Editing a nanobody against an HxlR family regulator

The target was an HxlR family transcriptional regulator, or possibly one domain of it. The site spanned helices and a short loop, with small side chains at its center and arginines nearby.

Target sequence: MEFVADCRLRMATDLFTHVWDPVVLAALTAGPQRRRALRVNIGGISDKSLTEALERLVGSGLVHRRSYAEAPPRVDYALTALGRTFADGPMRALADWVVQHGDDLIEAEEAP

Starting nanobody: EVQLVESGGGLVQAGGSLRLSCVASGITIGNRIMAWYRQPPGNERDWVATINLVETNYADSVKGRFTVSRDNAKNTLYLQMNSLEPEDTATYYCWDANVLIWGQGTLVTVSS

Modelled complex:
Amino acid sequence: MEFVADCRLRMATDLFTHVWDPVVLAALTAGPQRRRALRVNIGGISDKSLTEALERLVGSGLVHRRSYAEAPPRVDYALTALGRTFADGPMRALADWVVQHGDDLIEAEEAP
Amino acid sequence: EVQLVESGGGLVQAGGSLRLSCVASGITIGNRIMAWYRQPPGNERDWVATINLVETNYADSVKGRFTVSRDNAKNTLYLQMNSLEPEDTATYYCWDANVLIWGQGTLVTVSS
Repeated sequence: MEFVADCRLRMATDLFTHVWDPVVLAALTAGPQRRRALRVNIGGISDKSLTEALERLVGSGLVHRRSYAEAPPRVDYALTALGRTFADGPMRALADWVVQHGDDLIEAEEAP
Repeated sequence: EVQLVESGGGLVQAGGSLRLSCVASGITIGNRIMAWYRQPPGNERDWVATINLVETNYADSVKGRFTVSRDNAKNTLYLQMNSLEPEDTATYYCWDANVLIWGQGTLVTVSS
């Protein structure tokens, strides 16, 4: 059995294949948000990229799209229970590491 | 170091008001997606309110009674809580979605 075929870390990091997916997840850790709020607050993301990220995250079960029968109709996006566990565990651990060591990474990248 | 420090909690009579503060250090809170959560004794953390660049949003149980705001000059997030009920008794936490961190919490006890 090859290491790469059984590597559980590889399975976990597949969720980060698309750069915008973890950013959208992070934004939704602050509670339910409408698409327009995500588009404005994330910044730098195109409408196409946001749509694709939301579709992937809904399809993977980390985010659910909520529809409200109101006039006018209202839609928002929220973390599922699974999405919350991913945010509270792996994503928080990565964010903690970046907070502690991010300047070291930026400095290394900028070094001549 | 990045920190969020909540304050303003305490004992208050039903029908009363409190204003919670969350002072950030190591980050600037302007243009961030931030939230208030609360954890009633023996229960999970529940979403209370979100503030972003577009709007504020509230859990149904607090809508009309609670107001989230921020003061960028003081680097502080606020939660104004009016018409408090015993069911509002909880430890209140602020959350920053950009760095995925919690504050230490501040206890609010509402007596009947």

The structures and outcomes here were all computed, not measured. Numbering runs sequentially along each chain, without an antibody scheme.

Initially, the binder's CDR1 lay against target A30, CDR2 reached target N41, and CDR3 met target T29 and R92. Framework residues Y37 and W47 hydrogen-bonded to the target's backbone. Each mutant was made from the best design so far, the template, and compared with it.

The first mutant combined I33E and T50P. Binder I33 had rested against target A27, A30 and N41, and T50 had hydrogen-bonded to the backbone of target A30. Predicted binding was much weaker, with no reliable placement on the target. Burying a charge, or putting proline in a strand, could have been responsible.

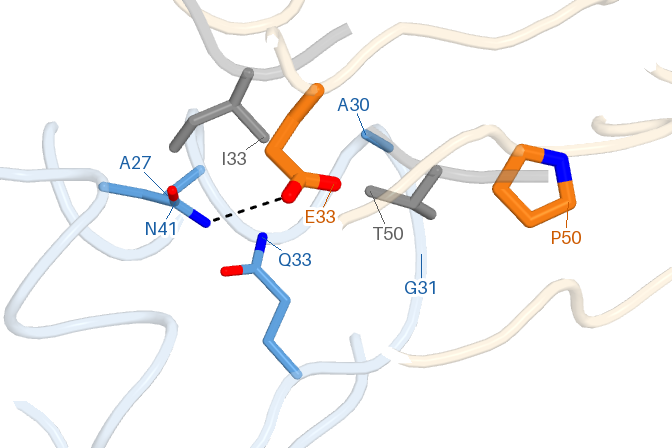
I33E and T50P near target A27, A30 and N41, with old side chains gray, new ones orange and target residues blue. The close-ups each come from a single predicted structure, whose polar contacts are dashed; the text goes by what most predictions agree on, which may be fewer bonds.

Next came M34W and W95E. Binder M34 had grazed target A30, while W95 had covered target T29, A30 and R92 and hydrogen-bonded to T29. The predicted effect was a probable impairment. W34 remained peripheral, and E95 held only T29, losing the bond to its backbone. Glutamate presumably could not replace the broad ring.

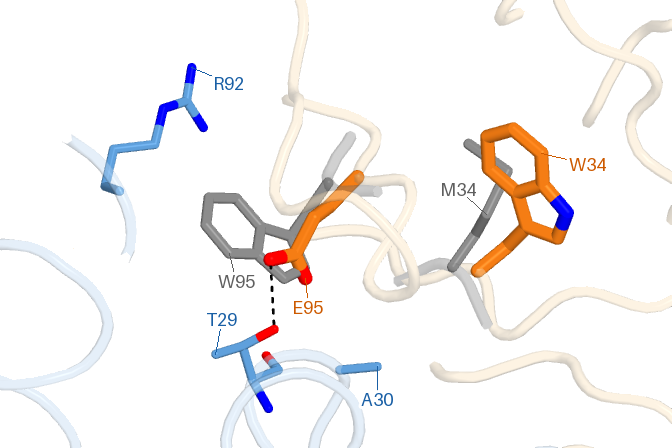
W95E and M34W with target T29, A30 and R92.

T50W and N57D changed the threonine bonded to target A30 and an asparagine at the edge of target P32. Modelled affinity was seemingly higher, and this became the template. W50 spread over target A30, G31, Q33 and A37 and hydrogen-bonded to the backbone of P32, while D57 stayed marginal. Small target residues probably left room for the ring, although binder I33 lost target A27 and L53 lost target N41.

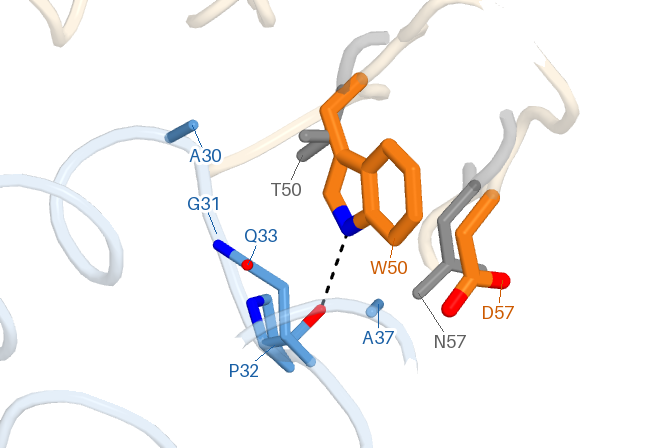
T50W and N57D with target A30, G31, P32, Q33 and A37.

W50L and A97Y replaced that tryptophan and an alanine skimming target A26, A27, T29 and A30. Relative to the template, they made the predicted interaction much weaker. L50 reached only target A30, G31 and P32, and Y97 pressed on target V23, A26 and A27. The binder shifted and W95 lost its bonds to target T29, perhaps pushed away by the tyrosine.

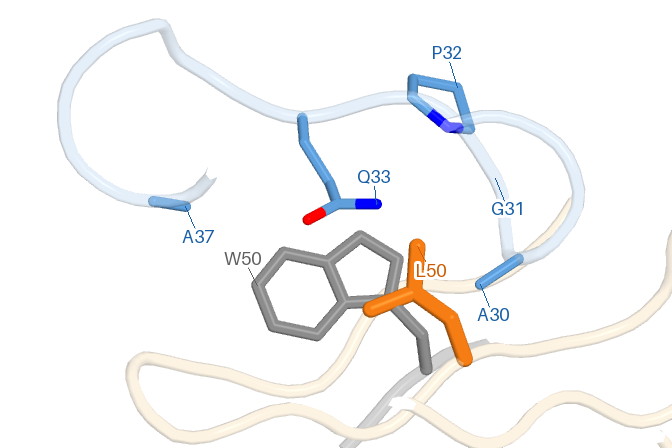
W50L beside target A30 through Q33, and A37.

N52D and E55P altered an asparagine hydrogen-bonded to target N41 and a glutamate brushing target A37. With them, the binder was predicted to bind far less avidly. No dependable complex emerged, so contacts could not say whether the charge or the proline was to blame.

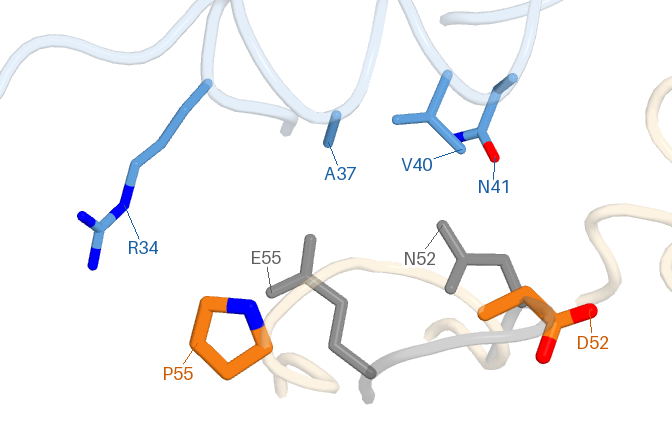
N52D and E55P overlaid on the template's pose near target R34, A37 and N41.

N52F and A97Y enlarged the partner of target N41 and the alanine near target A26 and A27. Computed binding was much weaker, and the binder's position was uncertain. Either ring may have crowded the interface.

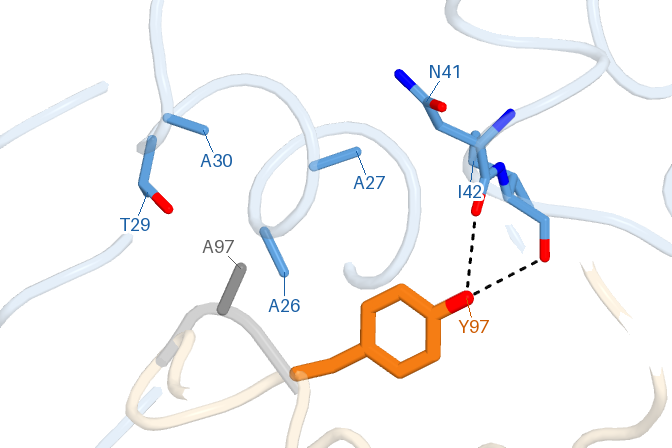
A97Y with target A26, A27, T29 and A30.

W50T and L53S removed the ring lying along the target's loop and a leucine lacking steady contact. The prediction was a probable wash, so the template stayed. T50 bonded to the backbone of target A30 again, S53 hydrogen-bonded to target N41, and binder E55 regained its original salt bridge to target R34. These polar contacts may have offset the lost ring.

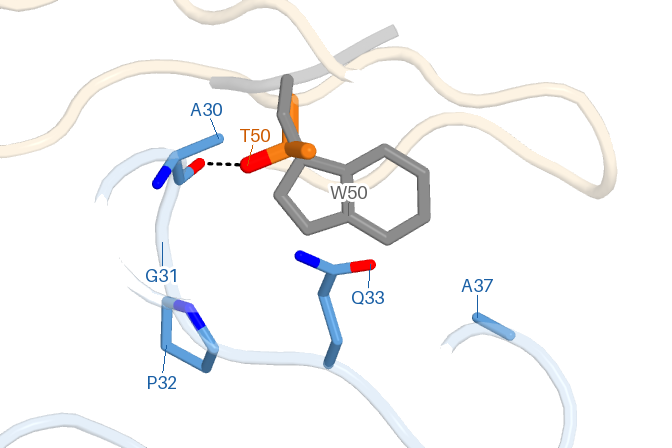
W50T beside target A30 through Q33, and A37.

N52Y and L100W replaced the asparagine at target N41 and a leucine nestled against target A26, M91 and R92. Modelled affinity appeared far lower, without a trustworthy binding arrangement. Excess bulk at either position was a plausible cause.

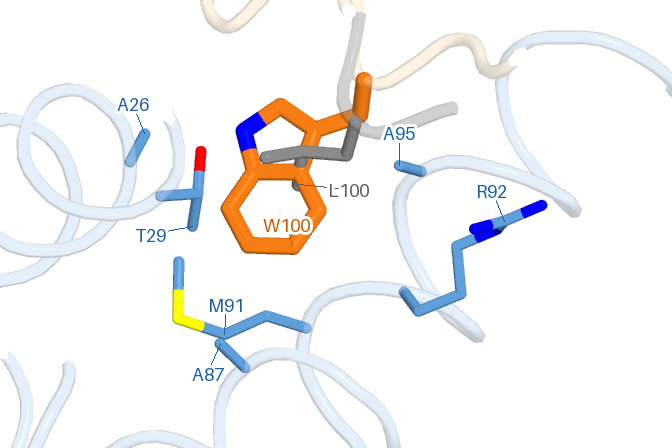
L100W among target A26, M91, R92 and A95.

W50T returned with N98L, changing the tryptophan on the target's loop and an asparagine with no lasting contact. The pair made the predicted interaction weaker than the template's. T50 held only target A30, and L98 found no partner. Without S53, the loss of the ring may have gone uncompensated.

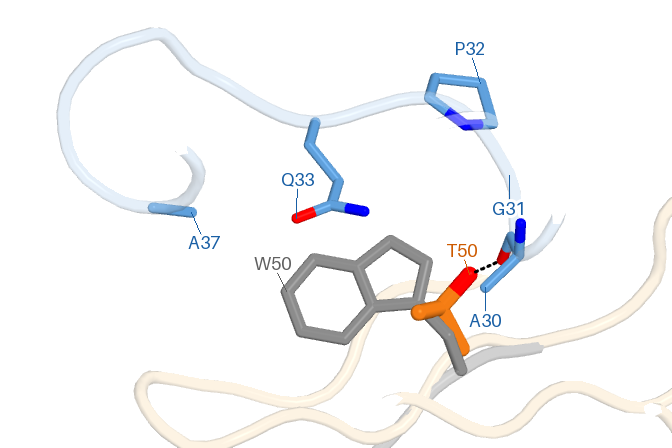
W50T with target A30, G31, P32, Q33 and A37.

D57F and L100Y changed the aspartate skirting target P32 and the leucine against target M91 and R92. This mutant was expected to bind much less avidly and could not be placed reliably. Tyrosine may have fitted poorly at 100, though F57 could also have mattered.

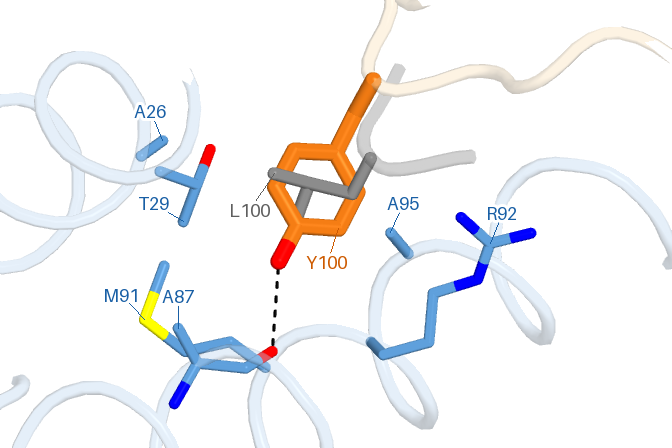
L100Y among target A26, M91, R92 and A95.

E55M and D57M replaced acids that only brushed target A37 and P32, respectively. Predicted binding was much weaker, with no settled pose. Such light contacts did not explain this, but negative charge may have suited the surface near target R34.

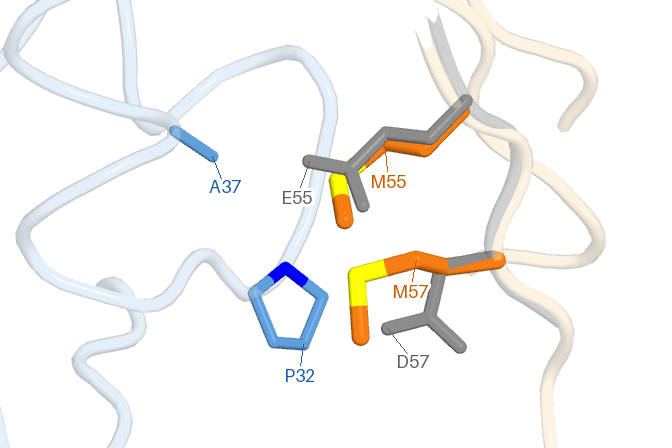
E55M and D57M overlaid on the template's pose beside target P32 and A37.

A35L and L100V changed an alanine sitting on target A30 and the leucine contacting target A26, M91 and R92. The computed result was a probable severe impairment, with the docking unresolved. Leucine may have been too large at 35, or valine too short at 100.

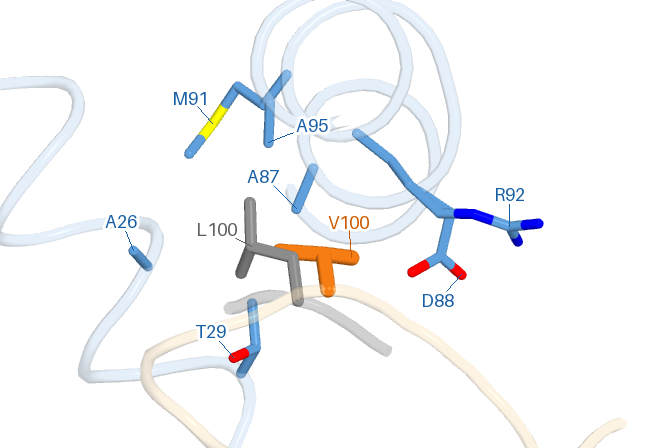
L100V overlaid on the template's pose near target A26, M91 and R92.

I33L and L53P edited an isoleucine against target A30 and N41 and a leucine without stable contact. Predicted affinity was seemingly higher, making this the template. L33 added target A27, while P53 had no steady partner. Leucine's different branching may have fitted better, or proline may have steadied CDR2.

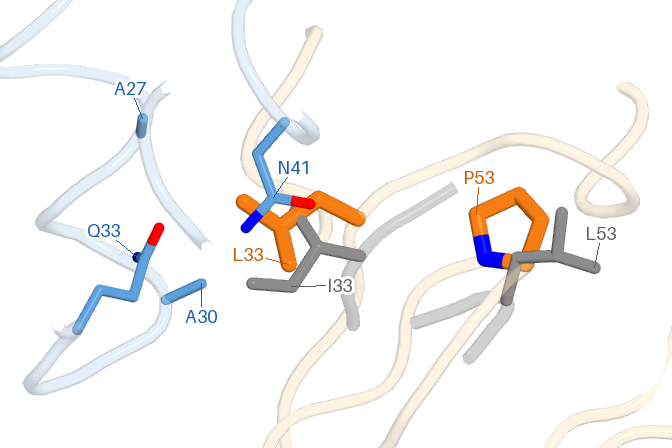
I33L and L53P with target A27, A30, Q33 and N41.

A35I and I101H replaced the alanine on target A30 and an isoleucine leaning on target R92. They made the modelled interaction much weaker than the template's and left no credible pose. Crowding at 35 was again possible, as was lost nonpolar contact at 101.

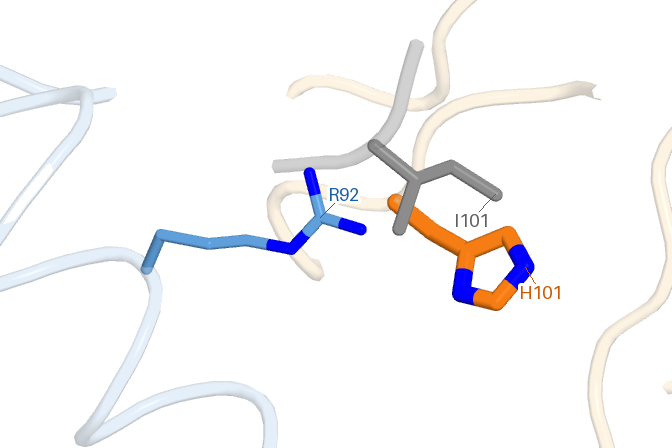
I101H beside target R92.

T28K and N52G changed a threonine without regular contact and the asparagine hydrogen-bonded to target N41. The binder was predicted to bind more avidly, and both edits joined the template. K28 found no partner and G52 only grazed target N41, but binder P53 now met target N41, V54 met target V40, and E55 formed its salt bridge with target R34. Removing the side chain at 52 probably let CDR2 settle closer.

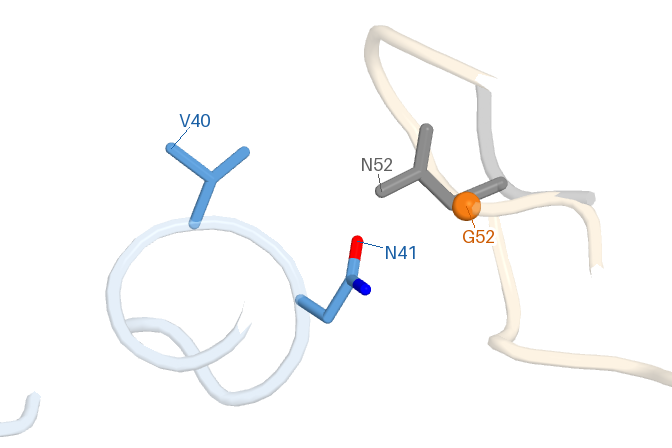
N52G with target V40 and N41.

G52L and D57N altered that glycine near target N41 and the aspartate near target P32. Computed binding was much weaker, and no convincing complex formed. Leucine may have obstructed CDR2's approach, although a negative charge was lost too.

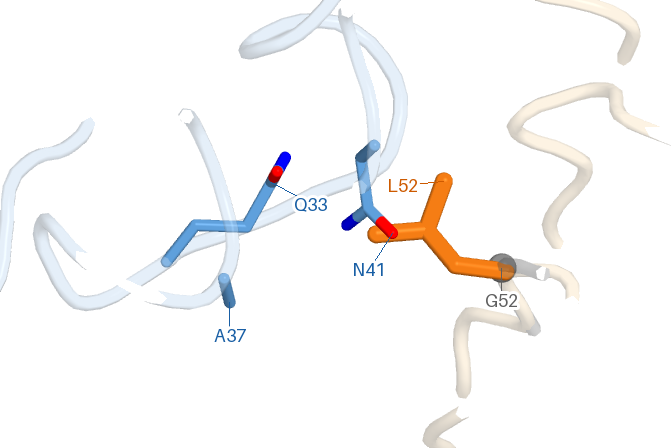
G52L overlaid on the template's pose near target Q33, A37 and N41.

A35S and V99T added hydroxyls to the alanine on target A30 and in place of a valine methyl near target A95. The prediction was a probable wash, and neither was kept. S35 hydrogen-bonded to the backbone of target A30, while T99 skimmed target R92 and A95. Serine apparently fitted, but its bond may only have repaid the cost of shedding water.

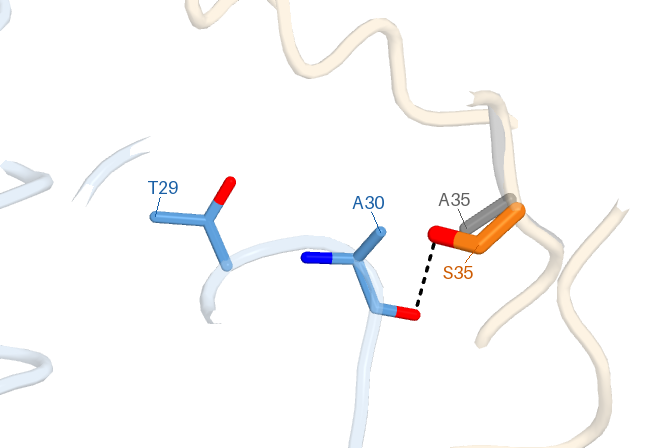
A35S with target T29 and A30.

L33I and L100M changed the leucine on target A27, A30 and N41 and the one on target A26, M91, R92 and A95. Modelled affinity seemed about the same, so the template stood. I33 lost target A27. M100 traded target A26 for A87 and made a backbone hydrogen bond to R92, suggesting that a flexible nonpolar chain could stand in for leucine.

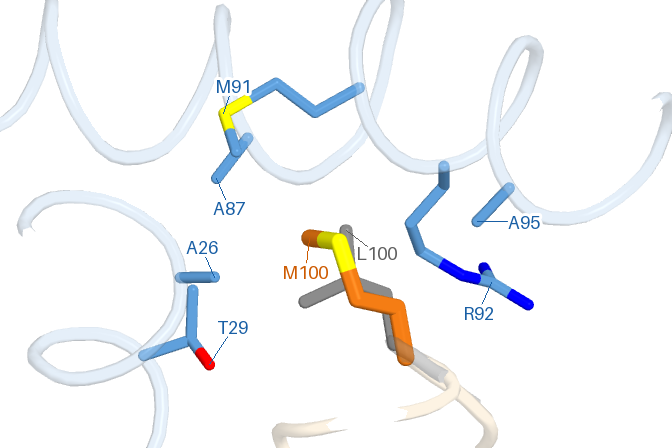
L100M among target A26, A87, M91, R92 and A95.

P53E and D57R replaced the proline against target V40 and N41 and the aspartate near target P32. Relative to the template, the predicted interaction was much weaker. E53 hardly reached V40 or N41. R57 formed a salt bridge with target D76 but sat near target R66 and R74, and binder E55 lost target R34. Repulsion and poorer packing probably outweighed the new bridge.

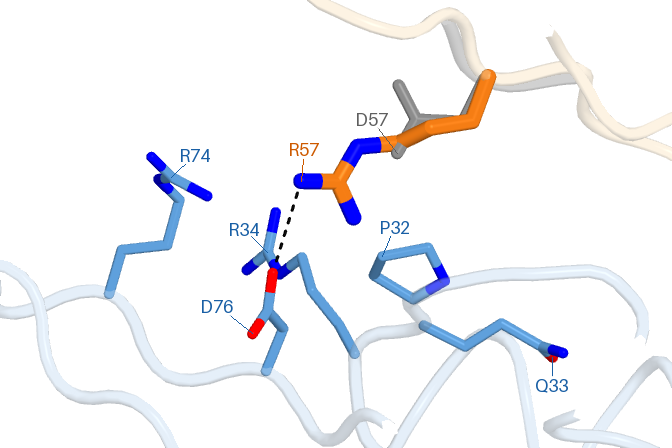
D57R with target P32, R34, R74 and D76.

The best design overall carried T28K, I33L, T50W, N52G, L53P and N57D. It was predicted to bind far better than the start, with a confidently modelled interface.

Final nanobody: EVQLVESGGGLVQAGGSLRLSCVASGIKIGNRLMAWYRQPPGNERDWVAWIGPVETDYADSVKGRFTVSRDNAKNTLYLQMNSLEPEDTATYYCWDANVLIWGQGTLVTVSS

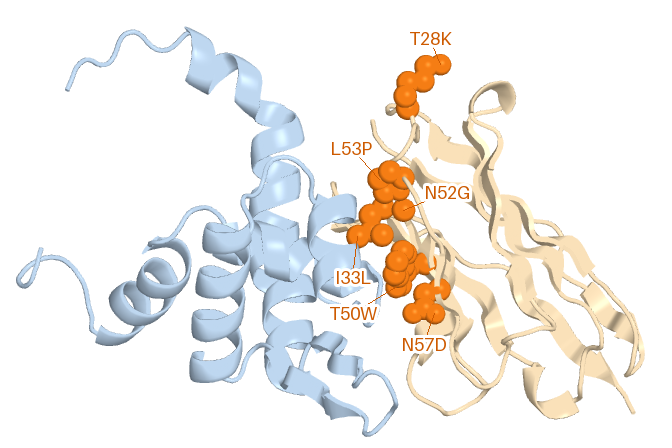
The final complex, with the target pale blue, the binder pale orange and changed side chains as orange spheres.

Because edits came in pairs, individual preferences remain inferences. The predictions favored a binder that covered target A30 and its neighbors with leucine at 33, a small residue at 35 and tryptophan at 50, while Y37, W47 and W95 hydrogen-bonded to the target's backbone. In CDR2, they favored glycine at 52, nonpolar P53 and V54 against target V40 and N41, glutamate at 55 facing target R34, and aspartate at 57. At binder position 100, leucine or methionine suited target M91 and R92.

The predictions argued against bulk at binder positions 35, 52 and 97, aromatics or valine at 100, and losing the acids at 55 and 57. They also disfavored the mutants that put glutamate at 33, 53 or 95, where the target appeared to want nonpolar contact.